# A helical minibinder against a CheW-like domain

## The starting interface

The starting design was a 91-residue helical minibinder set against a CheW-like domain-containing protein from Gammaproteobacteria.

Target sequence: MSNVTTLTTASDELPTQVASLMLPICEHFLLLPNVSVAEIIGCPTIEAVKNKPKWFLGFIEWRSIHVPIISFEIANGMDPSKVSEPRRVAVLNGITGDNGLPFFCLATQGIPRLTRVYTETIVESESAEGDLEFMRVIVNGEDAVIPEVEKLEAMISDNL

Starting binder sequence: EEEEEEEDEEDEEELRRFQREQIIEQLRELAAFVGGDEEIAELLAAFESGEAGDETLDEFYEFFGDNKDFIKLYHAILKRLARLVRRRRAQ

The predicted pose of the binder on its target:
Amino acid sequence: MSNVTTLTTASDELPTQVASLMLPICEHFLLLPNVSVAEIIGCPTIEAVKNKPKWFLGFIEWRSIHVPIISFEIANGMDPSKVSEPRRVAVLNGITGDNGLPFFCLATQGIPRLTRVYTETIVESESAEGDLEFMRVIVNGEDAVIPEVEKLEAMISDNL
Amino acid sequence: EEEEEEEDEEDEEELRRFQREQIIEQLRELAAFVGGDEEIAELLAAFESGEAGDETLDEFYEFFGDNKDFIKLYHAILKRLARLVRRRRAQ
């Protein structure tokens, strides 16, 4: 077990808020903990790859490493013809295994908005529709999707 | 048609401001999580004062790259907050 005990020593209390990003994608926002996103960058040249699913856009160079970049929308089931050209790229910290990805990227439609998520400001909006959706929510009056990041990371790793 | 270069500079400035704000918030979350780490406090002070240099950025990125458990926990906390307020089911 890791030594993450400070907030869990109160046996009945989790943090009541999380600094989060509303990450713009086509037709939705993704809601992610701020700590999950290493950096937001402009959209660099994507090195396209052959023989990959359409959601696997290719690779980019970030801080001298090759990082895979994907379309959440397409991976989650959106028709590729409906997905706009990305305006920005979010570099996410990988969260699975020692053999997992250290980082991976999501194509995004802009600079995210930093927000704090409280129990009072988040509600479930409608049922999840894609396999990569944990829950659809409304945060401060805006619709967002909480993604299944571990599942997405596994899909990327399986297609490297 | 003739001012596109000036708009690009403003977009880059907006992105830099966002990135600085993002890093400060990440460090604040981490500081709250560990409950008083001196190294985290020094990083936070450097970013808050505007005195963070290239070495400080390198330390920051390496630190988060090594802390997958922290990131996983915050994903779990977000999911729990969402579940706690999810609408009551009809059954």
């Amino acid at each position: 077990m890791s030594n993450v005990t400070t907030l869990t020593t109160a046996s009945d209390e989790l943090p009541t808020q999380v600094a989060s990003l509303m990450l713009p994608i086509c037709e939705h926002f993704l809601l992610l903990p701020n700590v999950s996103v290493a950096e937001i960058i402009g959209c660099p040249t994507i090195e396209a790859v052959k023989n990959k699913p359409k959601w696997f856009l290719g690779f980019i160079e970030w801080r001298s490493i090759h990082v895979p970049i994907i379309s959440f929308e397409i991976a989650n089931g959106m028709d590729p013809s409906k997905v706009s050209e990305p305006r920005r790229v979010a570099v996410l910290n990988g969260i699975t295994g020692d053999n997992g990805l250290p980082f991976f990227c999501l194509a995004t439609q802009g600079i995210p908005r930093l927000t704090r998520v409280y129990t009072e400001t988040i509600v479930e909006s409608e049922s999840a529709e894609g396999d990569l959706e944990f829950m659809r929510v409304i945060v401060n009056g805006e619709d967002a999707v909480i993604p299944e990041v571990e599942k997405l990371e596994a899909m990327i790793s399986d297609n490297l | 048609e003739e001012e596109e270069e000036e708009e690009d500079e403003e977009d880059e400035e907006e992105l830099r401001r966002f990135q600085r704000e993002q890093i400060i918030e990440q460090l604040r979350e981490l500081a709250a999580f560990v409950g008083g780490d001196e190294e985290i406090a020094e990083l936070l002070a450097a970013f808050e004062s505007g005195e963070a240099g290239d070495e400080t950025l390198d330390e920051f990125y390496e630190f988060f790259g090594d802390n997958k458990d922290f990131i996983k926990l915050y994903h779990a906390i977000l999911k729990r907050l969402a579940r706690l307020v999810r609408r009551r089911r009809a059954q």

Two binder helices made most of the contact. Helix 1 laid L15 and F18 on a hydrophobic patch around target I40 and I111, then hydrogen-bonded to target N34 and V37. Helix 4 ran from I71, beside target V35 and I95, through L78, on target L31, L32 and P33, to V85, on target I122 and V123. Helix 3 touched target R63 and V35.

All structures and binding outcomes here came from computation, and none was measured. Each step made its replacements in the working design, the best one up to that point, and was judged against it.

## Helices 1 and 4 across the target face

The first step was I71E/R83V. Binder I71 had packed among target V35, S36, N93 and I95, and R83 against target F134. Should the binder carry this pair, the prediction went, its affinity would fall steeply, so the starting design stayed. E71 hydrogen-bonded to N93 and still touched V35 but lost S36 and I95, while V83 kept F134. The likelier culprit was a carboxylate in a partly hydrophobic site, where shedding water is costly, though neither replacement was tried alone.

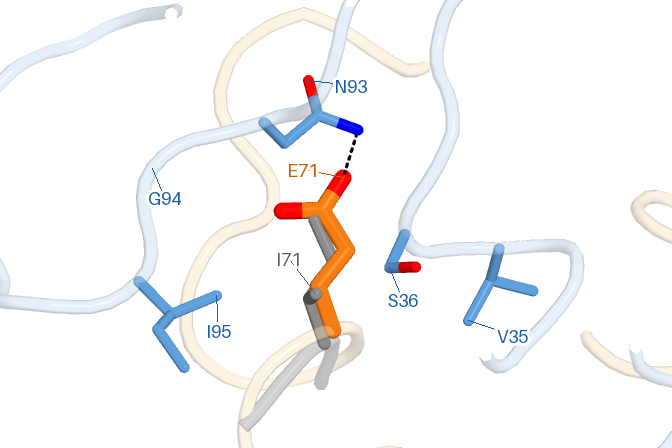
I71E beside target V35, S36, N93 and I95, with the old side chain in gray, the new one in orange and target residues in blue. The close-ups each come from a single predicted structure, whose polar contacts are dashed; the text follows the consensus of the predictions, so the two can differ.

Next came Q22K/L81I. Q22 had hydrogen-bonded to target N34 and the backbone of V37, and L81 had rested on target T16, Q17 and V117. The variant showed improved predicted binding and became the working design. K22 kept those bonds, added one to the N34 backbone and packed on V37, while binder Q26 gave up its contacts with both residues. I81 exchanged T16 for target Y118 and T119. Lysine's ammonium group suits backbone carbonyls, and the branched isoleucine may have fitted its surface better; either could have supplied the gain.

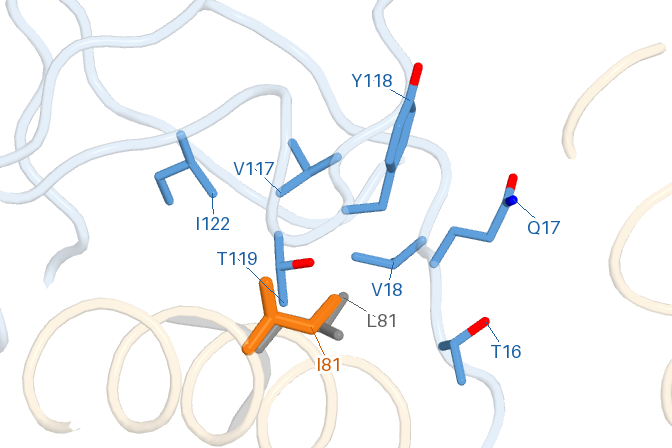
L81I among target T16, Q17, V117, Y118 and T119.

L15N/Y74Q put amides at two packing positions: L15 had covered target I40, I41 and I111, and Y74 target V18, P33 and V35. Modelled recognition of the target was about equal to that of the working design, and the pair was not kept. N15 bonded to the I40 backbone and touched target R88 and I111, and Q74 retained all the tyrosine's partners. New polar contacts, including a salt bridge from binder D11 to R88, may have offset the smaller hydrophobic surface.

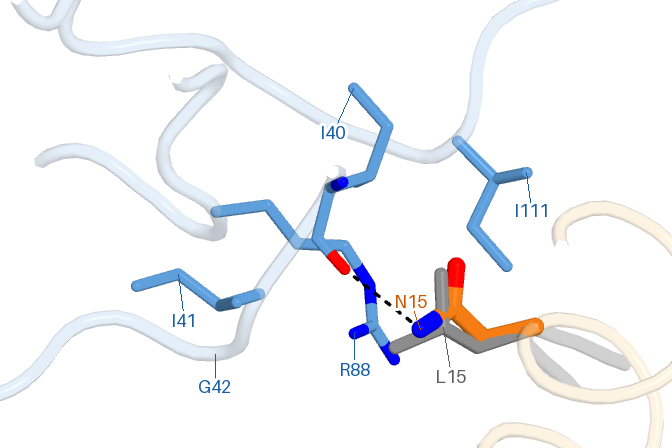
L15N near target I40, I41, R88 and I111.

In E25W/F70W/Y74F, the original E25 had packed on target A19 and L114 and formed a salt bridge with R116. F70 had touched target L7 and V35, and Y74 its V18, P33 and V35 patch. Relative to the working design, these replacements hardly altered the predicted association and were set aside. W25 traded the salt bridge for packing on T115 and R116, W70 had no lasting contact, and F74 sat on the same residues as before. The tyrosine hydroxyl seemed dispensable, although gains and losses elsewhere could have cancelled.

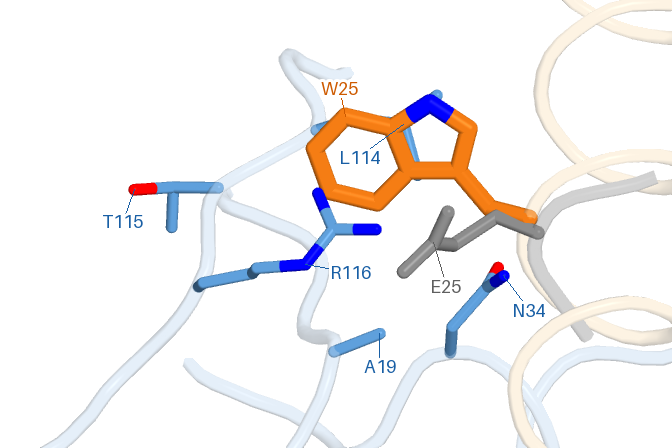
E25W against target A19, L114, T115 and R116.

E39D/K68L involved binder E39, in helix 2, which had only grazed target M1, and K68, which had packed on target G94 and bonded to its backbone. With this pair, affinity was expected to hold steady, and the working design stood. D39 made no persistent contact, and L68 settled on target I95. Hydrophobic packing apparently made a fair exchange for the hydrogen bond.

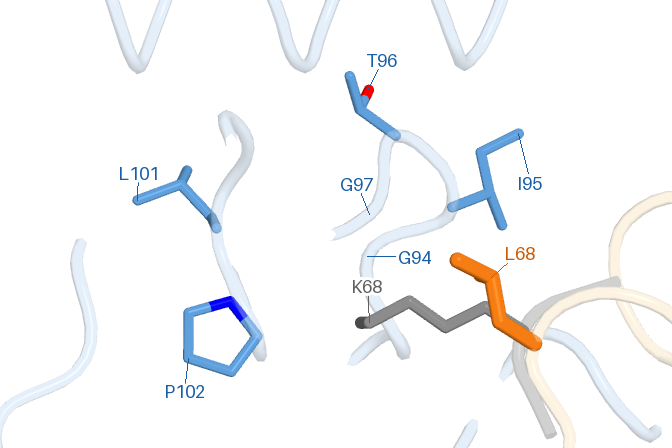
K68L beside the target loop containing G94 and I95.

F18N/L78F/L84H changed both helices. F18 had packed on target L21, I40, I111 and P112; L78 on target L31, L32, P33, V117 and I146; and L84 on target T119. The variant showed greatly reduced binding in the model and was discarded. N18 bonded to the P112 backbone but lost L21 and I40. F78 reached V18 while losing V117 and I146, and H84 turned to target L14 and E120. Asparagine probably covered too little of one hydrophobic patch, and a rigid ring may have fitted the other poorly, but their shares of the loss could not be separated.

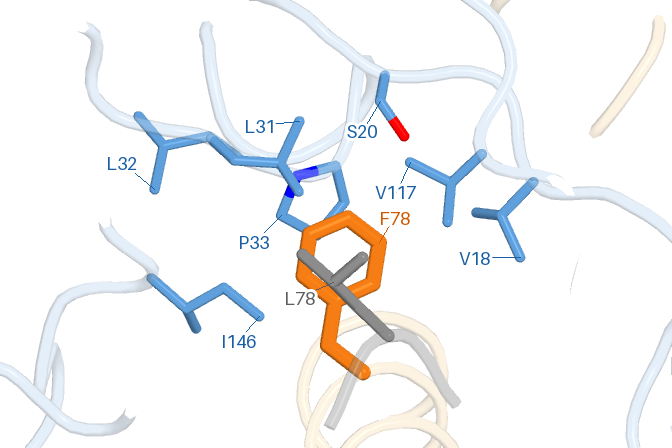
L78F among target V18, L31, L32, P33, V117 and I146.

L15V/L30M followed, with L15 starting on target I40, I41 and I111 and L30 on target L7. Computed recognition was roughly level with the working design, which was retained. The shorter V15 touched only R88 and I111, and M30 stayed on L7. As with asparagine, this suggested that the full reach of leucine 15 was not essential.

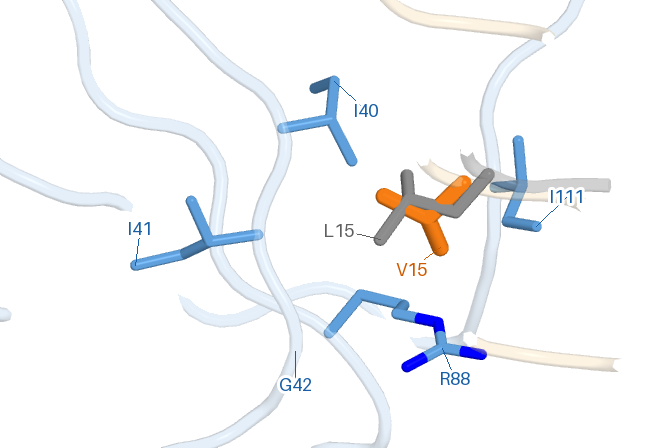
L15V near target I40, I41, R88 and I111.

The next step was E25L/G65A/K79R. E25 still had its packing on target A19 and L114 and its bridge to R116. G65 had no regular partner, and K79 had packed on target F134 and paired with E148. Relative to the working design, the three strengthened the predicted association, and all were carried forward. Both salt bridges disappeared: L25 kept A19 and L114, and R79 kept F134. A65 brushed target F103, while binder F18 gained L114 and K68 gained I95. Leucine plausibly suited its nonpolar neighbours, and alanine may have steadied helix 3 more than glycine could, but no single replacement could be credited.

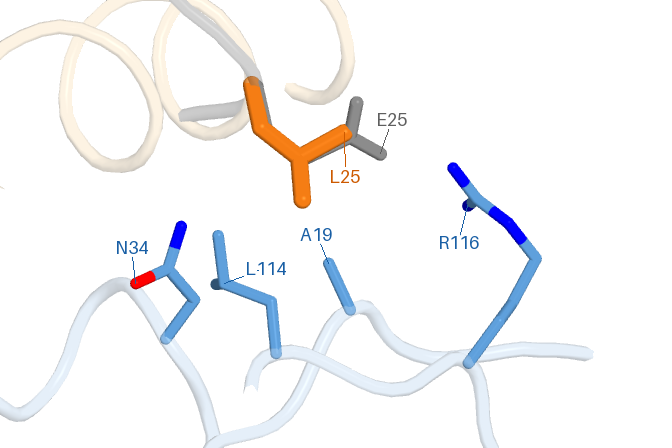
E25L beside target A19, L114 and R116.

## Helix 3 and the surface around target R63

E3Y/D58Q combined E3, which had no regular contact with the target, and D58, which had formed a salt bridge with target R63. Should the binder carry both, its affinity was predicted to stay much the same, so neither was adopted. Y3 found no partner, and Q58 hydrogen-bonded to R63. A neutral acceptor seemed able to stand in for the charge.

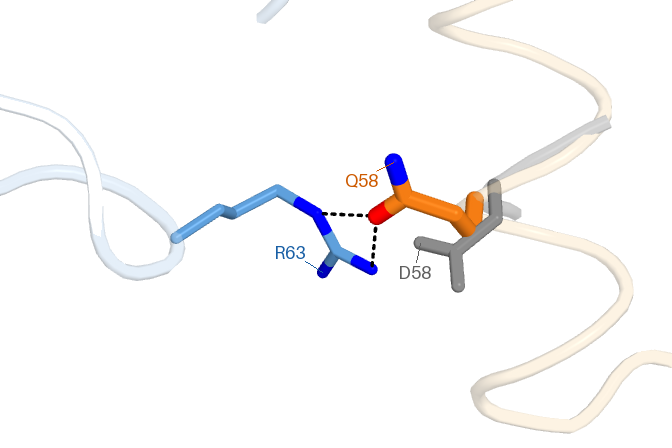
D58Q next to target R63.

D58Q/F64L altered that same salt bridge along with F64, which had lightly touched target V35 and N93. This variant showed reduced predicted binding and was dropped. Q58 again bonded to R63, and L64 remained at the edge of V35 and N93. Binder D54 picked up a bridge to R63, while R86 lost its bridge to target E124. Since D58Q had just been tolerated, suspicion fell on F64L, though its own contacts did not explain the loss.

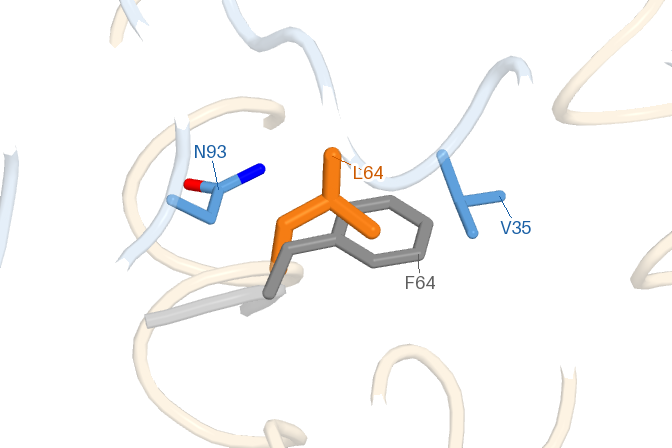
F64L near target V35 and N93.

E3Y/L15N/F64L took the unengaged E3, the L15 that lay on target I40, I41 and I111, and F64 with its glancing contacts. Modelled recognition was poorer than in the working design, which stayed in place. Y3 remained free, N15 touched I41 and bonded to R88, and L64 only skimmed N93. Binder F18 lost target L21, and K22 lost hydrogen bonds to N34. F64L was common to this decline and the previous one, but a loosened helix 1 could also have contributed.

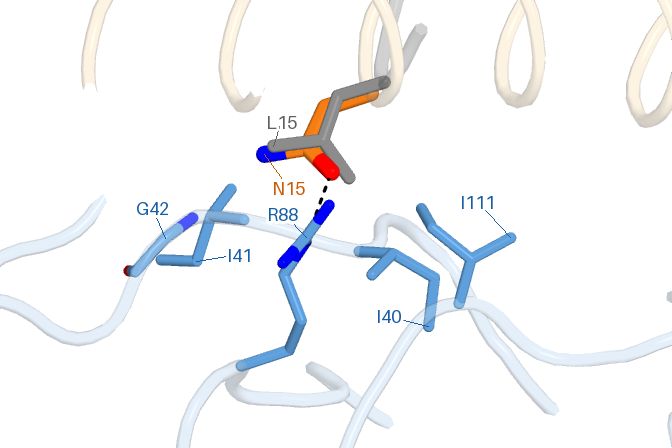
L15N with target I40, I41, R88 and I111.

E3Y/Y61I paired the same free position with Y61, which had packed on target A38, E39, W62 and R63 and hydrogen-bonded to that E39. Relative to the working design, it left the computed association essentially unaltered and was not taken up. Y3 again made no contact. I61 held W62 and R63 and exchanged A38 and E39 for F103, while binder L57 came to rest on R63. This surface appeared to accept more than one packing arrangement.

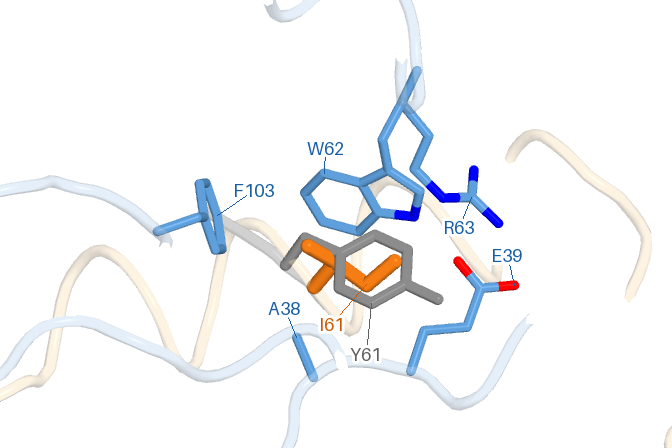
Y61I among target A38, E39, W62, R63 and F103.

## The flanks of the interface

In E29A/R89P, E29 had packed on target A19 and bonded to its backbone, and R89 had bonded to the backbone of target E124. With these replacements, affinity was expected to remain about where it was, and the working design continued unchanged. A29 just reached target V35, and P89 had no stable contact. Both bonds seemed expendable, although a new bridge from binder E12 to target R88 may have compensated. Proline so near the chain's end probably had little helix to disrupt.

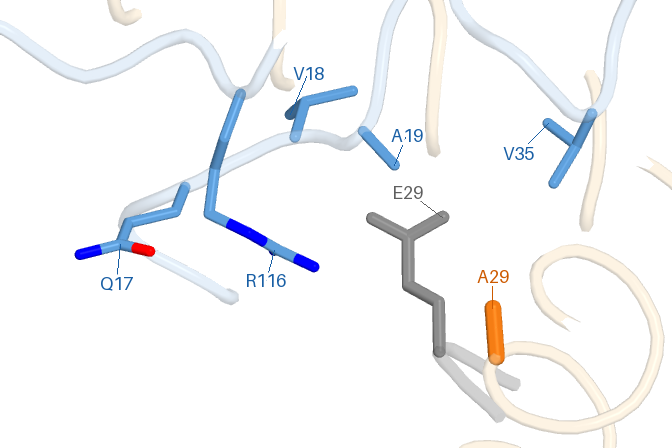
E29A near target A19 and V35.

E3Y/Y61I/F64L brought together the free E3, Y61 from the target surface around W62 and R63, and F64 from the edge of target V35 and N93. The variant showed practically unchanged predicted binding and was not kept. Y3 stayed unengaged, I61 again packed on W62, R63 and F103, and L64 kept its faint contacts. Any cost of F64L therefore seemed to depend on its companions, in a way the contacts did not clarify.

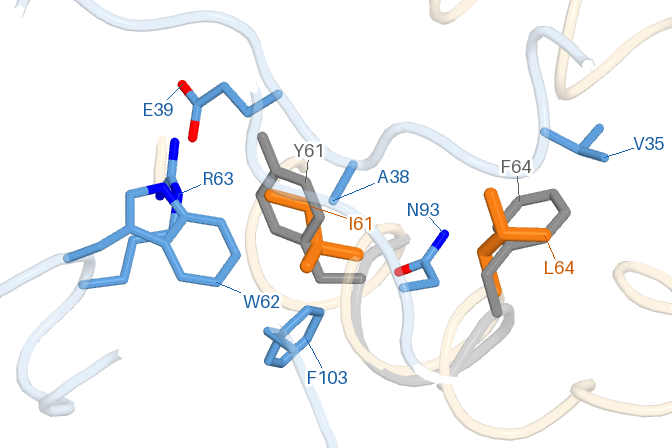
Y61I and F64L with target V35, W62, R63, N93 and F103.

E7F/L15N/D58Q replaced E7, which had no consistent partner, L15 on the target's I40, I41 and I111, and D58 at target R63. Predicted recognition was on a par with the working design, which was retained. F7 did not engage, N15 left the isoleucines to pack on and bond with R88, and Q58 bonded to R63 as binder D54 bridged to it. Position 15 again seemed able to exchange hydrophobic packing for a polar contact.

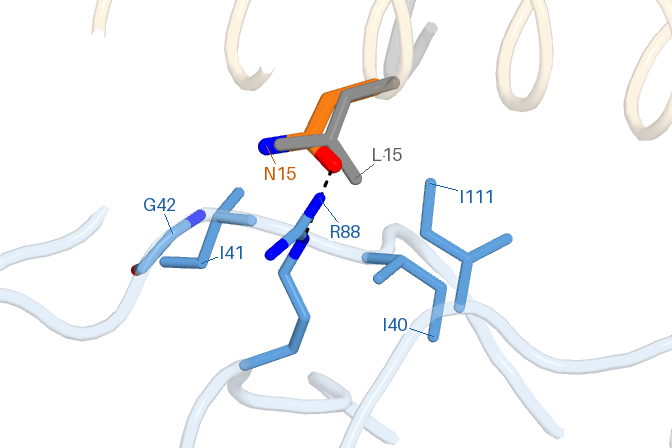
L15N alongside target I40, I41, R88 and I111.

In L15K/E29A/A82L, L15 had sat on those same isoleucines, E29 on target A19, and the small A82 against target M135. Relative to the working design, the combination sharply weakened the modelled association and was rejected. K15 had no sustained contact, A29 packed on V35, and L82 touched target I122, V123 and E124 as well as M135. In helix 1, E14 lost target I111 and F18 lost L21 and L114. E29A had been tolerated earlier, which pointed to the other two: lysine may have been repelled near target R88, or the bulkier L82 may have levered the binder out of position.

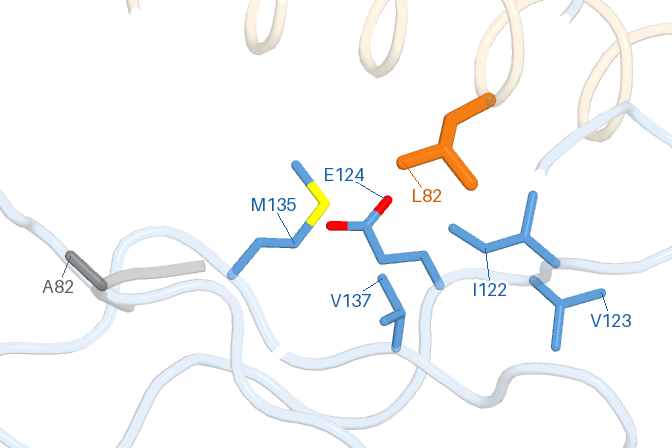
A82L against target I122, V123, E124 and M135, with the old binder superposed on the new pose.

H75Q/L84A changed H75, which had packed on target P33, S36 and V149 and hydrogen-bonded to S36, and L84, which had touched target T119. Should the binder carry this pair, its affinity was predicted to hold roughly steady, and the working design stood. Q75 preserved the S36 bond and the P33 contact, and A84 no longer held the target. Glutamine probably supplied what mattered in the histidine, and position 84 looked peripheral.

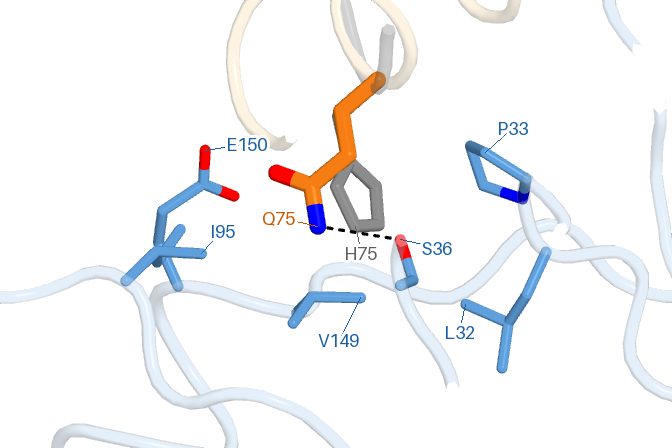
H75Q near target P33, S36 and V149.

## What the target wants

The best design carried Q22K/E25L/G65A/K79R/L81I. It was predicted to bind far better than the starting design, and its interface was modelled with confidence.

Final binder sequence: EEEEEEEDEEDEEELRRFQREKIILQLRELAAFVGGDEEIAELLAAFESGEAGDETLDEFYEFFADNKDFIKLYHAILRRIARLVRRRRAQ

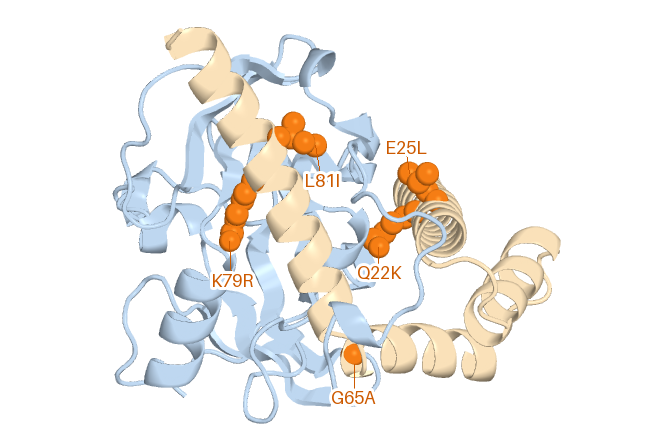
The whole final complex, with the target in pale blue, the binder in pale orange and side chains that differ from the start as orange spheres.

The predictions favored hydrophobic anchors of the right shape: binder F18 on target L21, I40 and I111; I71 against target V35 and I95; and L78 on target L31 to P33, V117 and I146. They also favored K22 bonding to target N34 and V37 together with I81 on target V117 to T119, and L25 on target A19 and L114 together with A65 and R79. These gains came in groups, so each group is best kept intact.

There was more latitude elsewhere. Position 15 could take valine or, in some combinations, asparagine; 61 took isoleucine, 74 phenylalanine or glutamine, and 75 glutamine. Salt bridges to target R63, R116 and E148 appeared dispensable, and aromatics at positions 3 and 7 found nothing to bind.

The changes to avoid, each implicated only within a combination, were an acid at 71, a small polar residue at 18, an aromatic ring at 78, lysine at 15 and added bulk at 82. Phenylalanine was the safer choice at 64. Overall, the predictions favored keeping the anchors of helices 1 and 4 seated together over adding contacts at any one position.